Biochemist: The site on NHP2-like protein 1 sets exposed leucines among acidic side chains, so a binder has to cover a greasy patch while accommodating the charges around it.

The target sequence is: MTEPEVNPKAYPLADAQLTKTLLDLVQQSANYKQLRKGANEATKTLNRGIAEFIVMAADAEPLEIILHLPLLCEDKNVPYVFVRSKQALGRACGVSRPVIACSVTIKEGSQLKPQIQSVQQAIERLLV

The starting design, a 70-residue minibinder, is: GQAEVRELRRLLDDFARKGDAESRQAFIEYYKRVAPAAEDPDVIRQLFEIVVAMIAAMRAHREEARRRSQ

Folding the sequences together gives this model.
Amino acid sequence: MTEPEVNPKAYPLADAQLTKTLLDLVQQSANYKQLRKGANEATKTLNRGIAEFIVMAADAEPLEIILHLPLLCEDKNVPYVFVRSKQALGRACGVSRPVIACSVTIKEGSQLKPQIQSVQQAIERLLV
Amino acid sequence: GQAEVRELRRLLDDFARKGDAESRQAFIEYYKRVAPAAEDPDVIRQLFEIVVAMIAAMRAHREEARRRSQ
């Protein structure tokens, strides 16, 4: 039978290994105050030019409500990626409810920079 | 409904022709306003197709701009 359903338009979708890395980094980004949660907050970071990368949830219903984020990321040349579960993304963001989108933001001197750069490169390989 | 889909297609065509920031932003802002209200499966499917086409148009313009700057 089928795998857990994922909207095929949730492109690119992180595999299990990248998902684990992404969610750990999102959690660390929250702890370092380098995270904005929610589709509206993510939009603001893209317009302000302060987004390092965007993580979205493929099980957002309807998915169409966040598809302006891939559009804006393409415009701003910011990496973007989907993970399977809004529940898992919410937990990584440190909240007890689902999160359908978040933004890891630029912070000068961040100790997370090497991990952020590694993730950006991994996402860019998916986007080709 | 279908009126919103038609307007998004018009905004897409405008961006595809112009390739400028104003037309791009007009599409994104209108999409953001109308997508949450979509309930008709045919409308939802068409919105998906329009977004895919818009991403393709944005990539095409970015590629052309890169070539011209070299």
């Amino acid at each position: 039978m089928t795998e857990p359903e994922v909207n095929p338009k949730a492109y690119p979708l992180a595999d299990a290994q990248l998902t684990k890395t992404l969610l750990d980094l999102v959690q660390q980004s929250a702890n370092y105050k380098q995270l904005r949660k929610g589709a509206n907050e993510a939009t603001k970071t893209l317009n302000r030019g302060i987004a390092e990368f965007i993580v979205m949830a493929a099980d957002a219903e309807p998915l169409e409500i966040i598809l302006h984020l891939p559009l804006l990321c393409e415009d701003k040349n910011v990496p973007y990626v989907f993970v399977r579960s809004k529940q898992a993304l919410g937990r990584a963001c440190g909240v007890s409810r689902p999160v359908i989108a978040c933004s890891v933001t630029i912070k000068e001197g961040s100790q997370l920079k090497p991990q952020i750069q590694s993730v950006q490169q991994a996402i860019e390989r998916l986007l080709v | 409904g279908q009126a919103e889909v038609r307007e998004l297609r018009r905004l897409l065509d405008d961006f595809a022709r112009k390739g400028d920031a104003e037309s791009r932003q007009a599409f994104i802002e209108y999409y953001k306003r109308v997508a949450p209200a979509a309930e008709d499966p045919d409308v939802i499917r068409q919105l998906f197709e329009i977004v895919v086409a818009m991403i393709a148009a944005m990539r095409a313009h970015r590629e052309e701009a890169r070539r011209r700057s070299q």

How do they meet?

Structural biologist: Binder helices 2 and 3 lie against a helical stretch of the target carrying L67, H68 and L71, flanked by E64, E74 and D75. Every structure and binding effect here is predicted, and none is measured. Each mutant is made from the best design so far, the incumbent, and compared with it.

Biochemist: What does R62K, in binder helix 3, do?

Structural biologist: It comes out far ahead in the prediction and becomes the incumbent. Lysine keeps arginine's salt bridge and backbone hydrogen bond to target E74, and adds a hydrogen bond to target N77. Elsewhere, binder Q25, E49 and I55 gain contacts with target D75, K9 and P70, respectively. The smaller charged group may let both helices settle better.

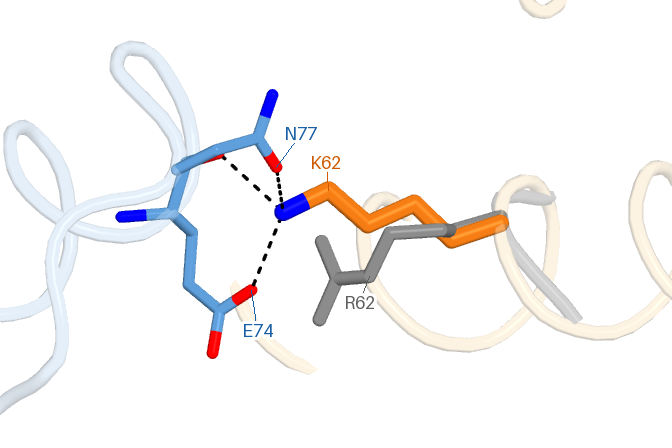
R62K beside target E74 and N77, with the old binder laid onto the new pose, the old side chain gray, the new orange and target residues blue. These views use one predicted model apiece and draw its polar contacts as dashes; a bond that most other predictions lack is treated as absent in the text.

Biochemist: What about F48N with I55K, both in helix 3?

Structural biologist: That mutant is far less likely to bind, by the model. Binder F48 rests against target K9, E64 and L67, and binder I55 against target P70 and L71. With both made polar, no reliable pose emerges. Lost hydrophobic contact is a plausible cause, but neither replacement can be blamed alone.

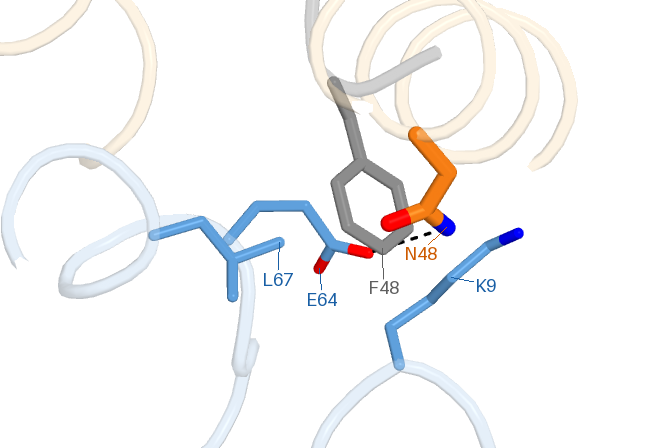
F48N with target K9, E64 and L67.

Biochemist: And M58K, further along that helix?

Structural biologist: It is predicted to be very harmful. Methionine lies against target L71 and E74, and the mutant cannot be placed with confidence. Although lysine could in principle pair with the glutamate, its charge probably sits poorly against the leucine.

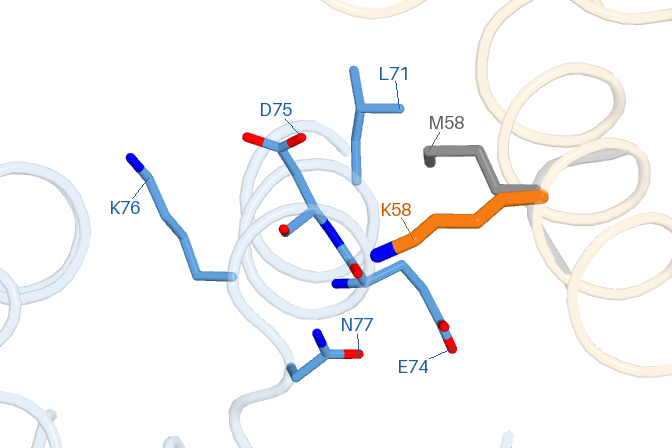
M58K laid onto the earlier design's pose, with target L71, E74, D75, K76 and N77.

Biochemist: How does the neighboring replacement R59T fare?

Structural biologist: It is far inferior by the score. Arginine forms a salt bridge with target E74 and touches target L127. Threonine has neither the charge nor the reach, which may explain why no dependable pose appears.

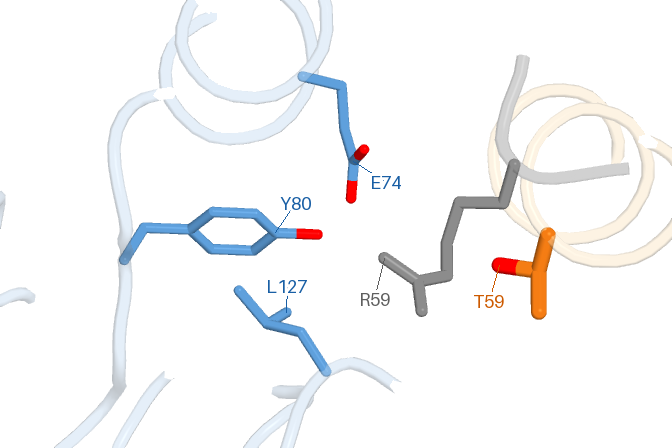
R59T with target E74, Y80 and L127.

Biochemist: And a larger residue there, R59Y?

Structural biologist: It also falls far behind in the prediction, with its placement uncertain. Tyrosine offers bulk and a hydroxyl but cannot form the salt bridge to target E74, so size alone seems insufficient.

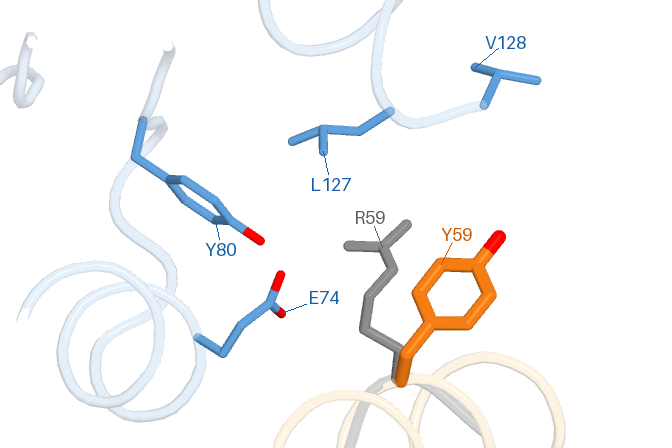
R59Y laid onto the earlier design's pose, with target E74, Y80, L127 and V128.

Biochemist: What happens with I55D?

Structural biologist: The mutant is much less likely to bind, by the model, and has no trustworthy pose. Isoleucine covers target P70 and L71. Aspartate would bring a charge onto that nonpolar surface, close to the like charge of target E74, and both are probably costly.

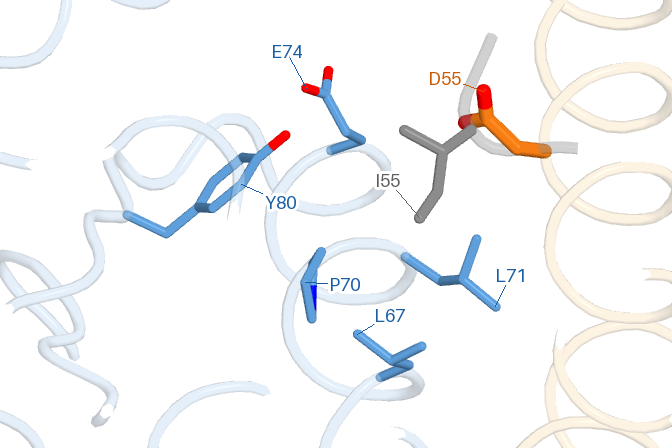
I55D with target L67, P70, L71, E74 and Y80.

Biochemist: What about K32Y in helix 2 together with R59M?

Structural biologist: The pair is predicted to be strongly harmful, and the complex is left ill defined. Binder K32 has no stable target contact to lose, whereas R59M removes the charge that pairs with target E74. That fits the other replacements of R59, though the tyrosine may contribute too.

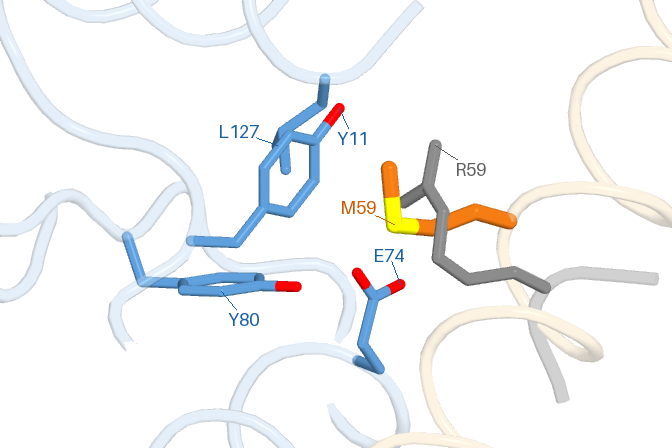
R59M with target Y11, E74, Y80 and L127.

Biochemist: What does I44A do, early in helix 3?

Structural biologist: It is predicted to be harmless but brings no gain, so the incumbent stays. Isoleucine leans on target E64, while alanine makes no lasting contact. That contact apparently contributes little.

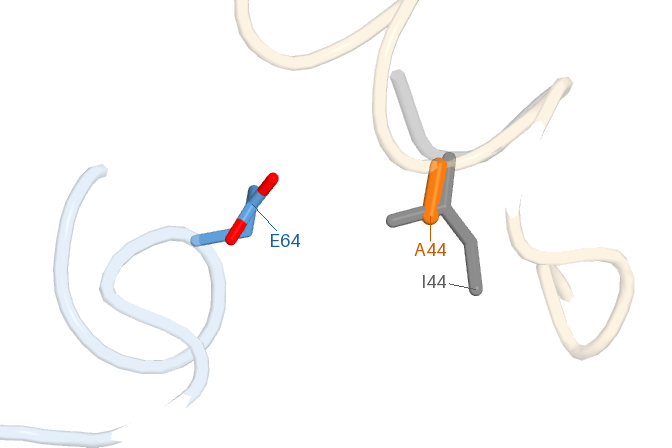
I44A with target E64.

Biochemist: And E49Q, in the same helix?

Structural biologist: It is inferior by the score and is not kept. Glutamate forms a salt bridge with K9 in a target loop, but the neutral glutamine only grazes it. Binder V51 gains contact with target L71, seemingly too little to offset the lost charge pair.

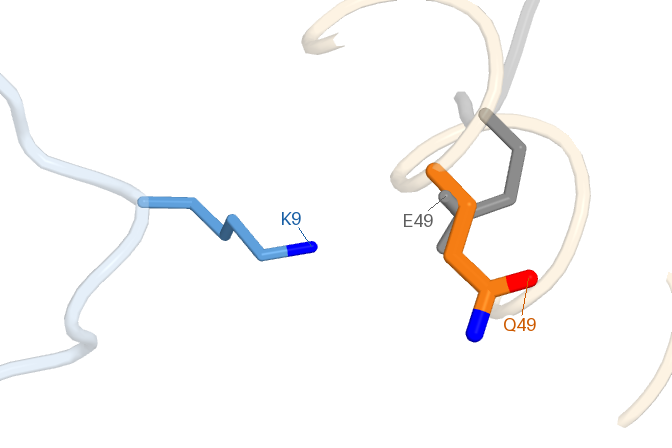
E49Q with target K9.

Biochemist: How does K32L, in helix 2, compare?

Structural biologist: It is far more likely to bind, by the model, and joins R62K in the incumbent. Where lysine has no steady partner, leucine settles against target H68. A nonpolar side chain probably covers the histidine ring without the cost of pulling a charge out of water.

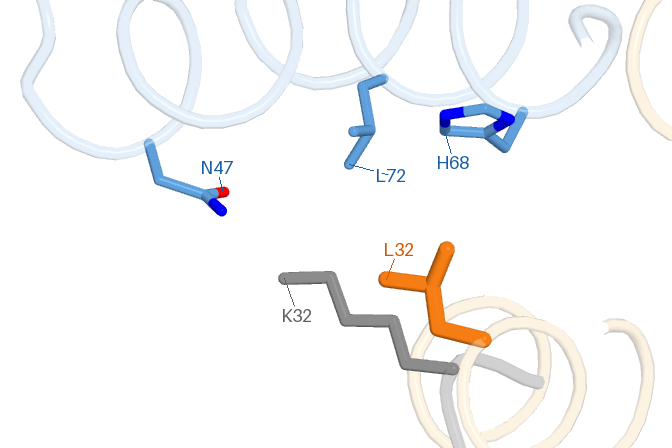
K32L with target N47, H68 and L72.

Biochemist: What about I28W, one turn away?

Structural biologist: It comes out far behind in the prediction. Isoleucine fits against target L71 and D75 in the middle of the interface, and with tryptophan no convincing pose is found. The large ring is probably too much for that space.

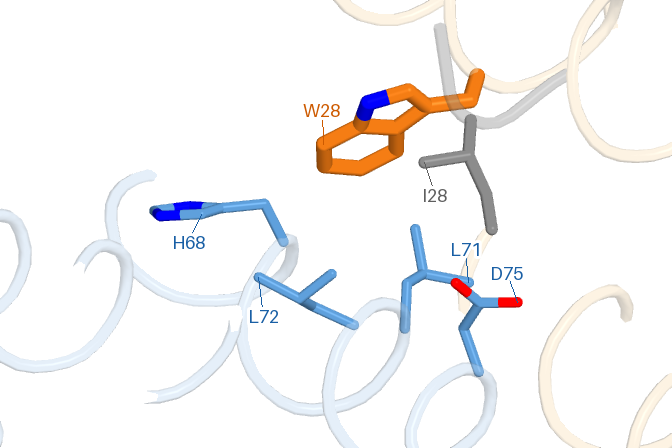
I28W with target H68, L71, L72 and D75.

Biochemist: And L47F with F48G, in helix 3?

Structural biologist: The pair is far superior by the score, and both enter the incumbent. Binder position 47 has no consistent target contact with either side chain. Binder F48 contacts target K9, L63, E64 and L67, whereas glycine only brushes K9, E64 and L67. The contacts do not explain the gain, and this mutant alone cannot apportion the credit.

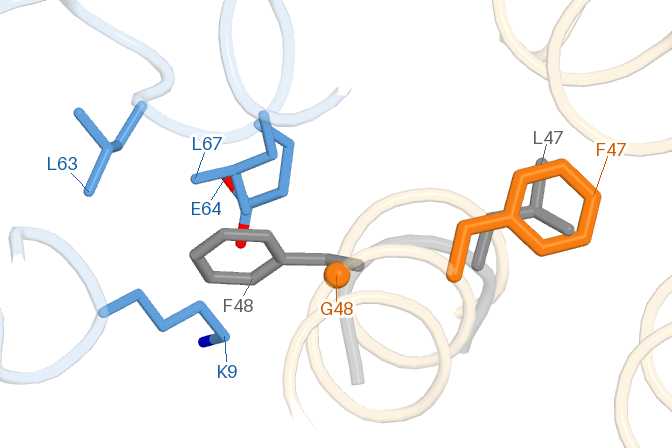
F48G and L47F with target K9, L63, E64 and L67.

Biochemist: What does I44R do?

Structural biologist: It comes out about level in the prediction, so isoleucine stays. Arginine lies against target P62 as well as E64, but forms no salt bridge. Together with the alanine result, this suggests a tolerant position.

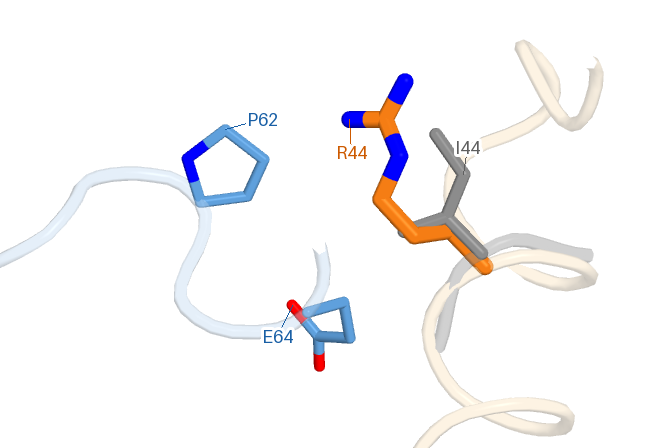
I44R with target P62 and E64.

Biochemist: How about R24Q, in helix 2?

Structural biologist: It is about as likely to bind, by the model, and the incumbent is unchanged. The salt bridge to target D75 becomes a hydrogen bond, so a neutral polar partner appears sufficient here.

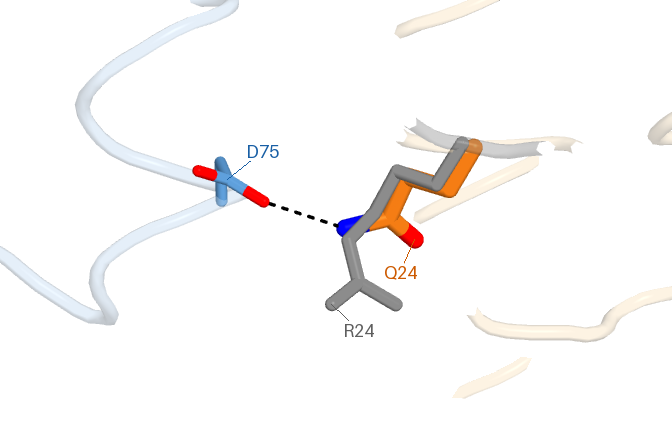
R24Q with target D75.

Biochemist: And F47L, restoring the original leucine?

Structural biologist: It is predicted to be harmless, with no advantage, so F47 remains. Neither residue steadily touches the target. Since this mutant retains G48, it points to F48G as the source of the earlier pair's gain. Removing that ring may ease the fit of helix 3, though this is an inference.

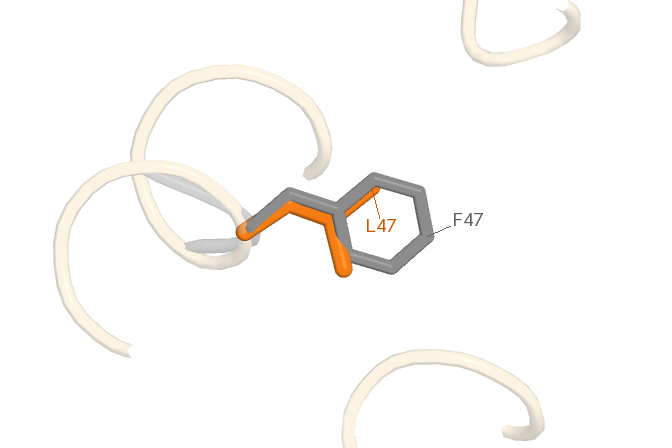
F47L, with no target residue close enough to be drawn.

Biochemist: What about R24H together with K62R?

Structural biologist: That mutant is far inferior by the score. Histidine touches and hydrogen-bonds to target D75 in place of the salt bridge. Binder R62 keeps the salt bridge to target E74 but loses the hydrogen bonds to its backbone and to target N77. Binder I55 gains contact with target E74, while binder Q25 and V51 lose target D75 and L71, respectively. The earlier R62K result makes the reversal the likelier culprit, but histidine is not cleared.

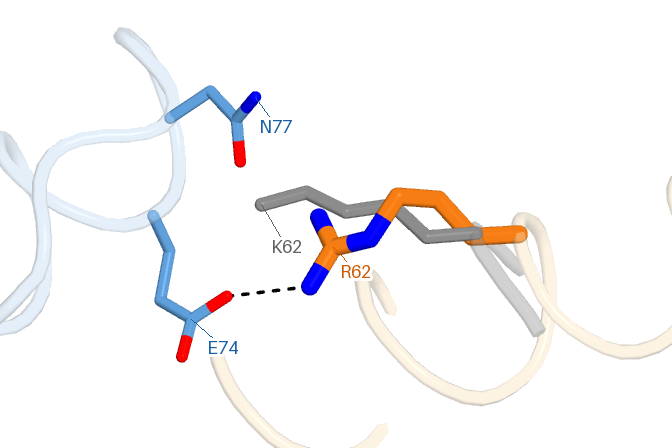
K62R with target E74 and N77.

Biochemist: Which design is best overall?

Structural biologist: The incumbent carrying K32L, L47F, F48G and R62K. It comes out far ahead of the start in the prediction, with a confidently modelled interface.

Its sequence is: GQAEVRELRRLLDDFARKGDAESRQAFIEYYLRVAPAAEDPDVIRQFGEIVVAMIAAMRAHKEEARRRSQ

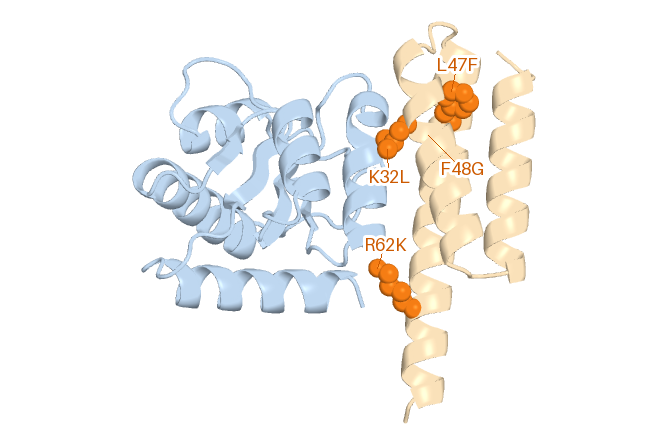
The whole final complex, with the target pale blue, the binder pale orange and side chains that differ from the start as orange spheres.

Biochemist: So what does this target want from a binder?

Structural biologist: The predictions favor a nonpolar center with polar partners around it. Binder F27, I28, Y31, V51 and I55 surround target L71, with binder M58 alongside, and a leucine at binder position 32 covers target H68. At the rim, they favor binder R59 and K62 against target E74, with the lysine also reaching target N77. Target D75 takes polar contacts from binder Q25 and from arginine or glutamine at position 24. Glutamate is preferred to glutamine at binder position 49, near target K9, and glycine to phenylalanine at 48, while 44 and 47 tolerate the replacements tried.

The predictions argue against a charge at binder position 55 or 58, a ring as bulky as tryptophan at 28, and giving up the arginine at 59.